# Redesigning a minibinder against a DJ-1/PfpI domain-containing protein

The target was a DJ-1/PfpI domain-containing protein from Bacteroidota.

Target sequence: MSDYDAVFIPGGAWYPDNLRYDKDVIKFIRDFNQSGKLIAAICHAPVVLASADILKGRKLTGYWNIQVDLKNAGATVLEQPVVTDGNLITSRHPIDVADFSRAVEGRLRKK

Starting binder: GIRLLFIFSAKNEKSAELHIEFAKYYVEDVLGAKNPKYKVYIKDDDDGLIVYIDVELEDIEGNITEDKIEKLMKILFEIEEIDLNN

Folding the sequences together gives this model.
């Protein structure tokens, strides 16, 4: 397992489809989640986490048009700028990046 | 130290360059990284690129300001425009 402290997945509108289809990326994310280290995802990127099958019982958010997909993947979706649930930090849109960045900085300082 | 990984899907090389710019600005200016060292890996995919940005840094001493956040937002919006329109 690599020694990363955090993995960031900034998303675009439909771009996570290429990323979520890549088996190496999905395996890495699933394995990395088991380490308990920070996974940070913005906008549409949380659908990648759904493909990695790590959302059951988790709290998160994401871009408005994918929130139903996240819920169907087993997540509790919160409509707010940023959601922190253990090692998972998610936000909805670039407009929320201030709240996202503050949460990320706080987690990285704690290690 | 601190080691970060950014994983992006980029439509083309221009989008990939913007993702790298986003990651560097986030690391250097927003997080205030000390001695950041980057390794960039790009994997060709059927419909685009997968970009990995591996960052090693000593510490973070960021000061999150409205101006920095506004620039981050602009880079992200530009990426979205390219990826949606290509």
């Amino acid at each position: 397992m690599s020694d990363y402290d955090a993995v960031f997945i900034p998303g675009g509108a439909w771009y996570p489809d290429n990323l979520r289809y890549d088996k190496d990326v999905i395996k890495f994310i699933r394995d990395f989640n088991q380490s308990g280290k920070l996974i940070a995802a913005i906008c549409h990127a949380p659908v990648v986490l759904a493909s990695a099958d790590i959302l059951k019982g988790r709290k998160l958010t994401g871009y408005w048009n994918i929130q139903v997909d996240l819920k169907n993947a087993g997540a509790t979706v919160l409509e707010q700028p940023v959601v922190t649930d253990g090692n998972l930090i998610t936000s909805r849109h670039p407009i929320d990046v201030a709240d996202f960045s503050r949460a990320v900085e706080g987690r990285l300082r704690k290690k | 130290g601190i080691r970060l990984l950014f994983i992006f899907s980029a439509k083309n090389e221009k989008s990939a360059e913007l993702h790298i710019e986003f990651a560097k600005y986030y690391v250097e200016d927003v997080l205030g990284a000390k001695n950041p060292k980057y390794k960039v890996y790009i994997k060709d995919d059927d419909d685009g690129l997968i970009v990995y940005i591996d960052v090693e840094l000593e510490d973070i001493e960021g000061n999150i300001t409205e101006d920095k956040i506004e620039k981050l937002m602009k880079i992200l919006f530009e990426i979205e425009e390219i990826d949606l329109n290509n």

All structures and effects on binding described here were computed, not measured, with each outcome resting on a model's judgement of the interface.

1. Ile2Val, Ala10Leu and Ile60Phe brought no real change in predicted binding from the starting design, which remained the reference. The binder's Val2 still lay against target Asp5, Phe60 took over isoleucine's contacts with target Leu108 and Arg109, and position 10 stayed at the fringe. These nonpolar swaps apparently did much the same work as the originals.

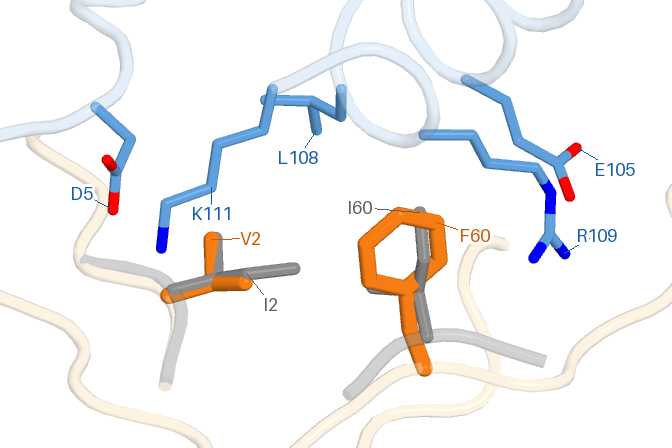
Ile60Phe and Ile2Val are shown with old side chains in gray, new ones in orange, and target residues, including Asp5, Leu108 and Arg109, in blue. Only one of the repeated predictions is pictured each time, with dashes for its possible hydrogen bonds; the text follows the consensus of the predictions, so the two can differ.

2. The Leu76Met, Phe77Ala form of the binder was predicted to grip about as tightly as the reference, and was not kept. In the binder's second helix, Met76 only grazed target Pro94, where leucine had rested, and Ala77 gave up the ring's contacts with target His93 and Pro94. That patch seemed to tolerate looser packing.

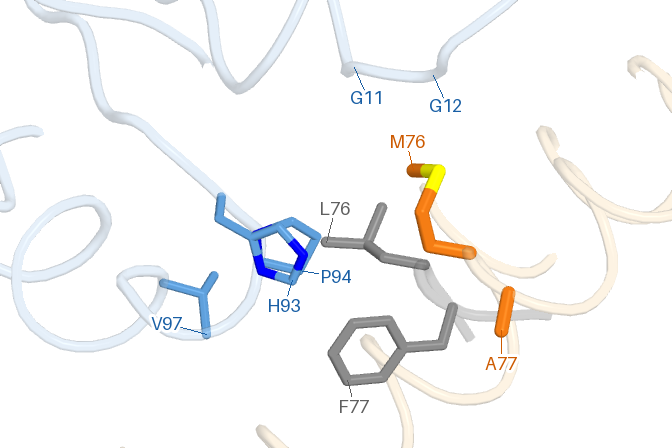
Leu76Met and Phe77Ala are shown near target His93, Pro94 and Val97.

3. With Leu5Ala and Ile69Phe, the modelled binder performed like the reference, which stood. On the binder's first strand, Ala5 no longer reached target Val7 and Phe28, but kept its backbone hydrogen bonds to target Ala6 and Phe8. Such strand pairing needs no large side chain, which may explain the tolerance. Binder position 69 shifted from target Val97 and Ala98 to Ile95.

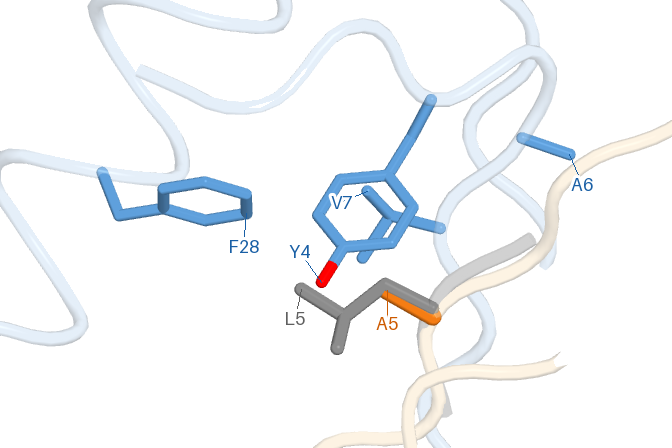
Leu5Ala is shown beside target Tyr4, Ala6, Val7 and Phe28.

4. The predicted outcome for Ile2Tyr, Asp45Thr and Met73Phe was a wash against the reference, and none was retained. The binder's Thr45 removed a like-charge pairing with target Asp22 and hydrogen-bonded to target Asn18, while its Tyr2 moved to target Leu108 and Lys111. Binder Phe73 settled on target Pro94 as binder Phe77 left it, so gains and losses may have cancelled.

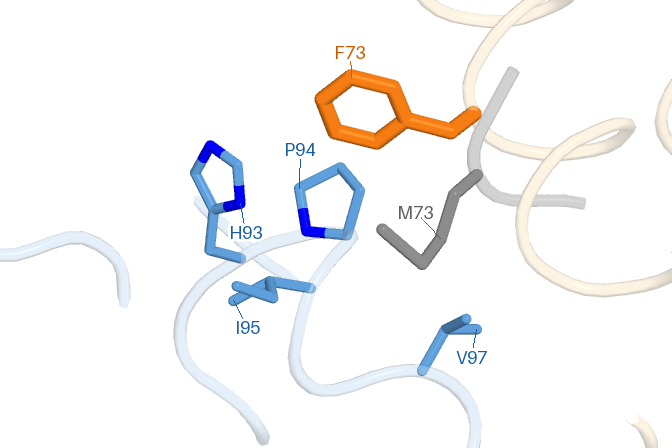
Met73Phe is shown with target His93, Pro94, Ile95 and Val97.

5. Leu5Phe and Phe77Tyr left predicted binding essentially unchanged, and the reference stayed. The binder's Phe5 preserved both the backbone pairing and leucine's contacts with target Tyr4, Val7 and Phe28, suggesting room for a larger nonpolar group. Its Tyr77 lost steady contact with the target, again without evident cost.

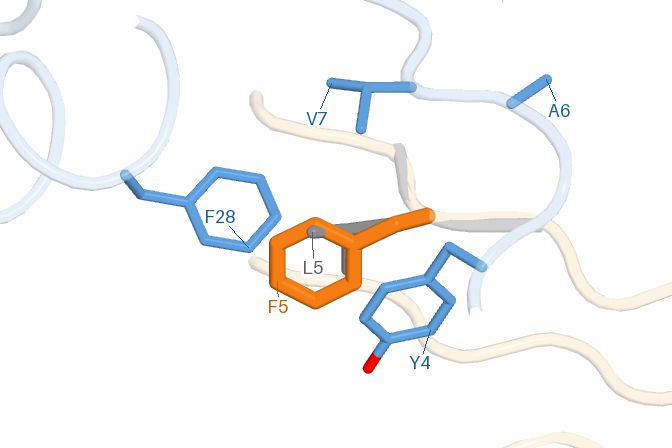
Leu5Phe is shown among target Tyr4, Val7 and Phe28.

6. Leu5Asn with Gly62His marked a predicted regression from the reference and was dropped. The binder's Asn5 kept the backbone pairing but lost target Val7 and Phe28, while His62, in a binder loop, gained a hydrogen bond to target Glu105. Alanine had shed the same contacts without apparent harm, so the likelier problem was a polar amide in a greasy site, though His62 could not be excluded.

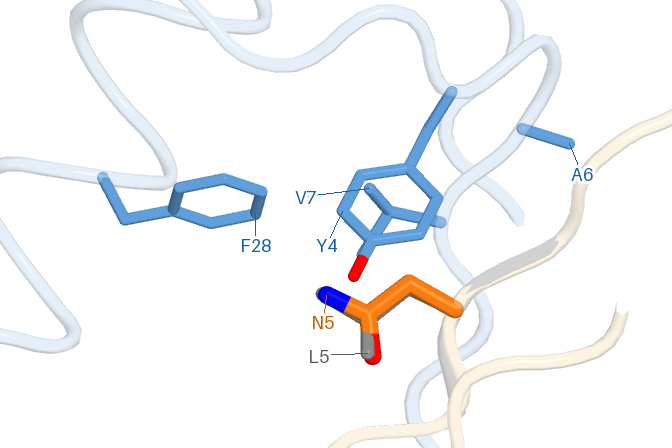
Leu5Asn is shown beside target Tyr4, Val7 and Phe28.

7. The Ile7Arg, Lys43His, Ile69Val mutant was predicted to grip far less tightly than the reference and was discarded. It could not be placed reliably on the target, leaving only the old contacts as clues. Binder Ile7 had nestled among target Val7, Leu19 and Phe28, where burying a charge would probably be costly. However, the other changes also replaced binder Lys43, salt-bridged to target Asp22 and Asp24, and shortened binder Ile69, which had met target Val97 and Ala98.

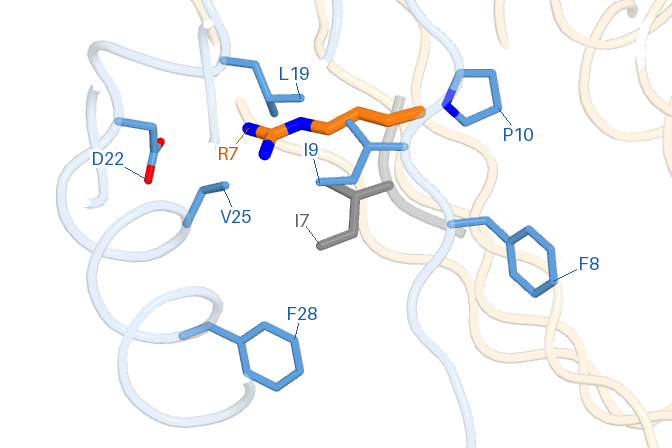
Ile7Arg is laid onto the earlier design's pose, near target Leu19, Val25 and Phe28.

8. Carrying Ser9Lys and Asp47Glu, the binder roughly matched the reference in prediction and did not replace it. Its Lys9, on the first strand, stretched along target Trp14, Tyr15, Asn18 and Leu19 but forfeited serine's hydrogen bond to the backbone of target Tyr15, perhaps an even trade. Binder position 47 remained peripheral.

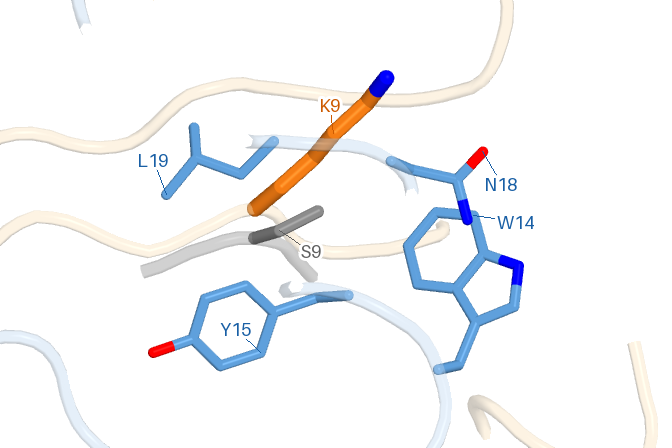
Ser9Lys is shown with target Trp14, Tyr15, Asn18 and Leu19.

9. For Ile69Arg, Leu76Phe and Asp83Asn, the computed result was a draw, so the reference held. The binder's bulkier Phe76 reached beyond target Pro94 to Gly12, Cys43 and His93. Its Arg69 lay against target Ile95 and Val97, and its Asn83 moved from target Tyr15 to Trp14. Contacts elsewhere came and went, and the wider reach brought no evident net benefit.

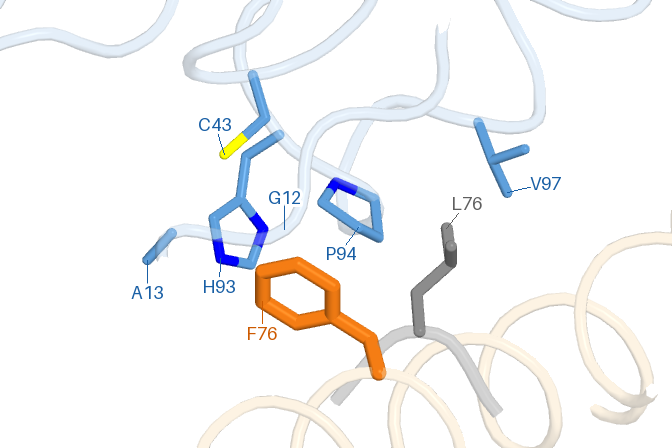
Leu76Phe is shown near target Gly12, Cys43, His93 and Pro94.

10. Phe8Leu, Leu76Ile and Phe77Ala left modelled binding about level with the reference and were not adopted. The binder's Leu8 still met target Pro10, and its Ile76 still met target Pro94, so other nonpolar shapes seemed adequate against these prolines. Binder Ala77 again made no lasting contact.

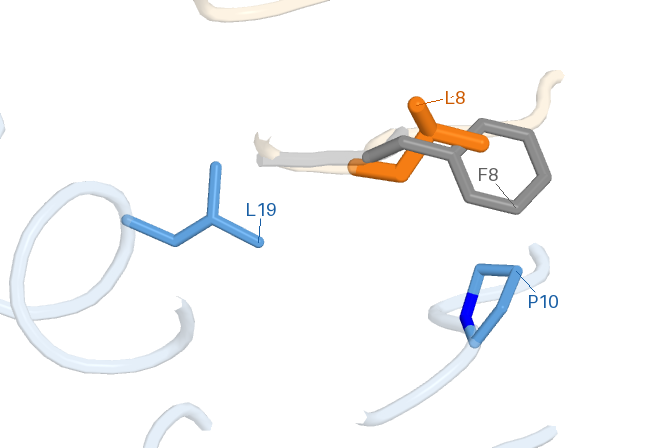
Phe8Leu in the binder is shown with target Pro10 and Leu19.

11. Ser9Glu, Gly48Ser and Asp59Lys gave a predicted improvement, and this mutant became the reference. Where the binder's Ser9 had bonded to the backbone of target Tyr15, Glu9 hydrogen-bonded to the backbone of target Asp17, Asn18 and Leu19, and to the Asn18 side chain. Those residues begin a helix, where exposed backbone NH groups typically welcome a carboxylate. Ser48, on the binder's third strand, also bonded to target Asn18, whereas binder Lys59 made no steady contact. Helix capping was a plausible explanation, although no change was tested alone.

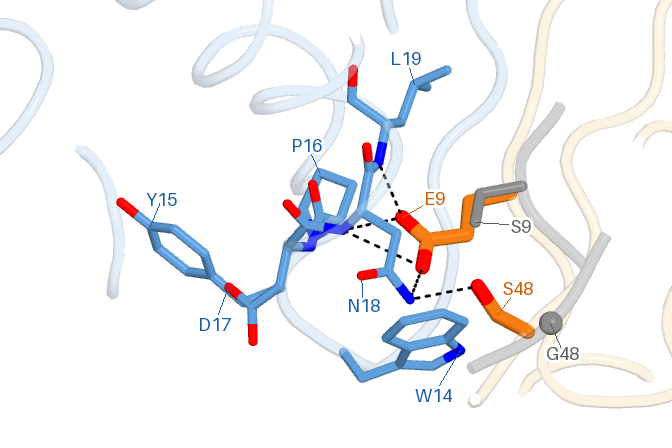
Ser9Glu and Gly48Ser are shown beside target Pro16, Asp17, Asn18 and Leu19.

12. The Glu9Val, Glu61Arg form was expected to hold the target less tightly than the new reference and was set aside. The binder's Val9 touched target Trp14, Tyr15, Asn18 and Leu19, but its side chain could make none of glutamate's hydrogen bonds. Binder position 61 only skimmed the target before and after, which pointed to the lost cap as the cause.

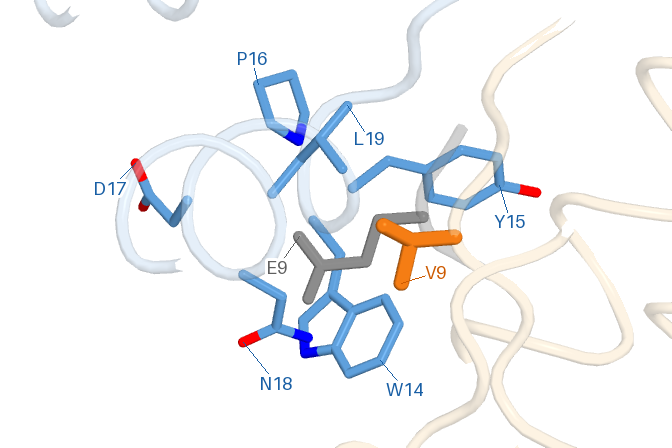
Glu9Val is shown with the target stretch from Trp14 to Leu19.

13. With Asp54Ile and Phe77Tyr, the modelled binder performed on a par with the reference, which was retained. On the binder's third strand, Ile54 stayed against target Tyr4 without aspartate's hydrogen bond. Binder Tyr77 this time remained on target His93 and Pro94. The lost bond was either dispensable or perhaps offset by new ones to the backbone of target Gly11 and Ala13.

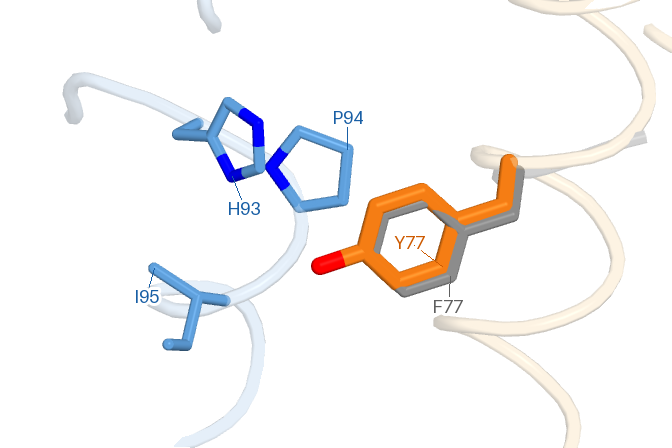
Phe77Tyr is shown near target His93, Pro94 and Ile95.

14. The predicted outcome for Leu4His, Leu5Gln and Phe8Tyr was a loss against the reference, and they were dropped. The binder's His4 lost target Leu108, and its Gln5 lost target Val7 and Phe28 while gaining a hydrogen bond to target Tyr4. Binder Tyr8 stayed on target Pro10. As with Leu5Asn, the backbone pairing survived, suggesting that added polarity along this hydrophobic strand was the trouble.

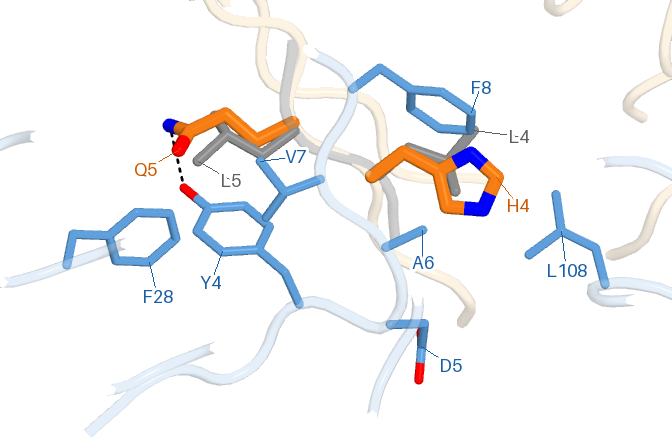
Leu5Gln and Leu4His are shown with target Tyr4, Val7, Phe8, Phe28 and Leu108.

15. Ile7Met, Asp45Gln and Asp83His made little difference to predicted binding, and the reference stayed. The binder's Met7 kept target Val7 and Phe28 and exchanged Val25 for Ile9, as might be expected of a flexible nonpolar chain in a hydrophobic site. Binder Gln45 and His83 preserved contacts with target Asn18 and Trp14, respectively.

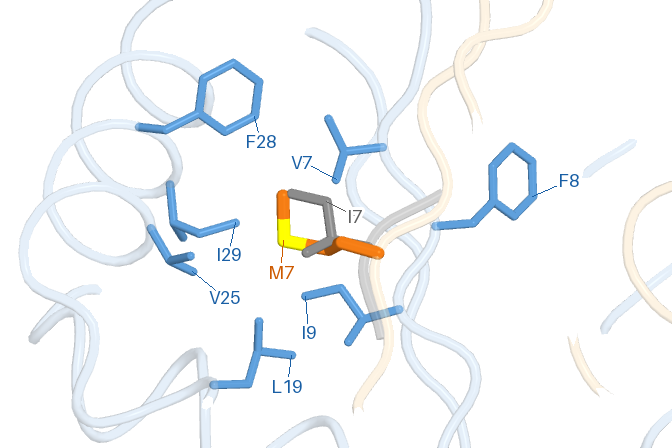
Ile7Met is shown among target Val7, Ile9, Val25 and Phe28.

16. Asn12Leu and Leu76Met strengthened predicted binding over the reference and were carried forward. In the loop after the binder's first strand, Asn12 had made no stable contact, whereas Leu12 lay against the ring of target Trp14. Binder Met76 kept target Pro94 and Val97 and also reached Ile42. Either addition of nonpolar contact could have helped. Leu76Met had given no gain alongside Phe77Ala in the starting design, so any benefit from it probably depended on its surroundings.

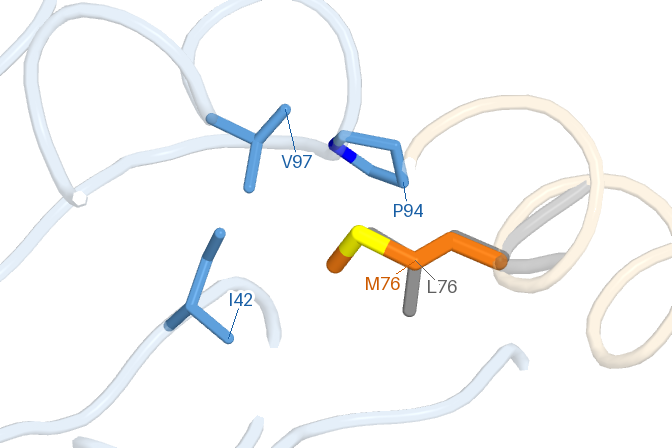
Leu76Met is shown with target Ile42, Pro94 and Val97.

This last mutant was the best design overall, combining Ser9Glu, Asn12Leu, Gly48Ser, Asp59Lys and Leu76Met. It was predicted to bind better than the starting design, with a confidently modelled interface.

Final binder: GIRLLFIFEAKLEKSAELHIEFAKYYVEDVLGAKNPKYKVYIKDDDDSLIVYIDVELEKIEGNITEDKIEKLMKIMFEIEEIDLNN

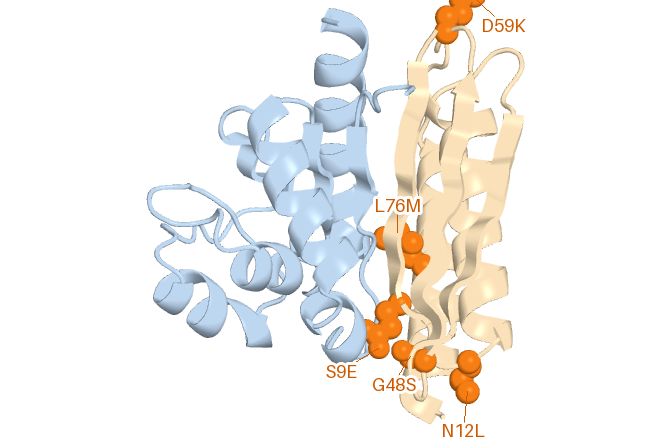
The whole final complex is shown with the target in pale blue, the binder in pale orange, and side chains that differ from the start as orange spheres.

Overall, the predictions favored a binder whose first strand paired with the target's backbone from Asp5 to Phe8 and carried nonpolar side chains at binder positions 4, 5 and 7. Position 5 accepted alanine, leucine or phenylalanine, and position 7 isoleucine or methionine. They also favored glutamate at binder position 9, capping the target helix at Asp17 to Leu19, together with serine at 48. Leucine at binder position 12, against target Trp14, was favored jointly with methionine at 76, against target Ile42, Pro94 and Val97. Binder positions 2, 45, 77 and 83 were forgiving.

The changes to avoid, all inferred from combined mutants, were polar side chains at binder position 5 and possibly 4, a buried charge at 7, and loss of the carboxylate at 9. The predictions favored matching each site's chemistry over simply touching more of the target.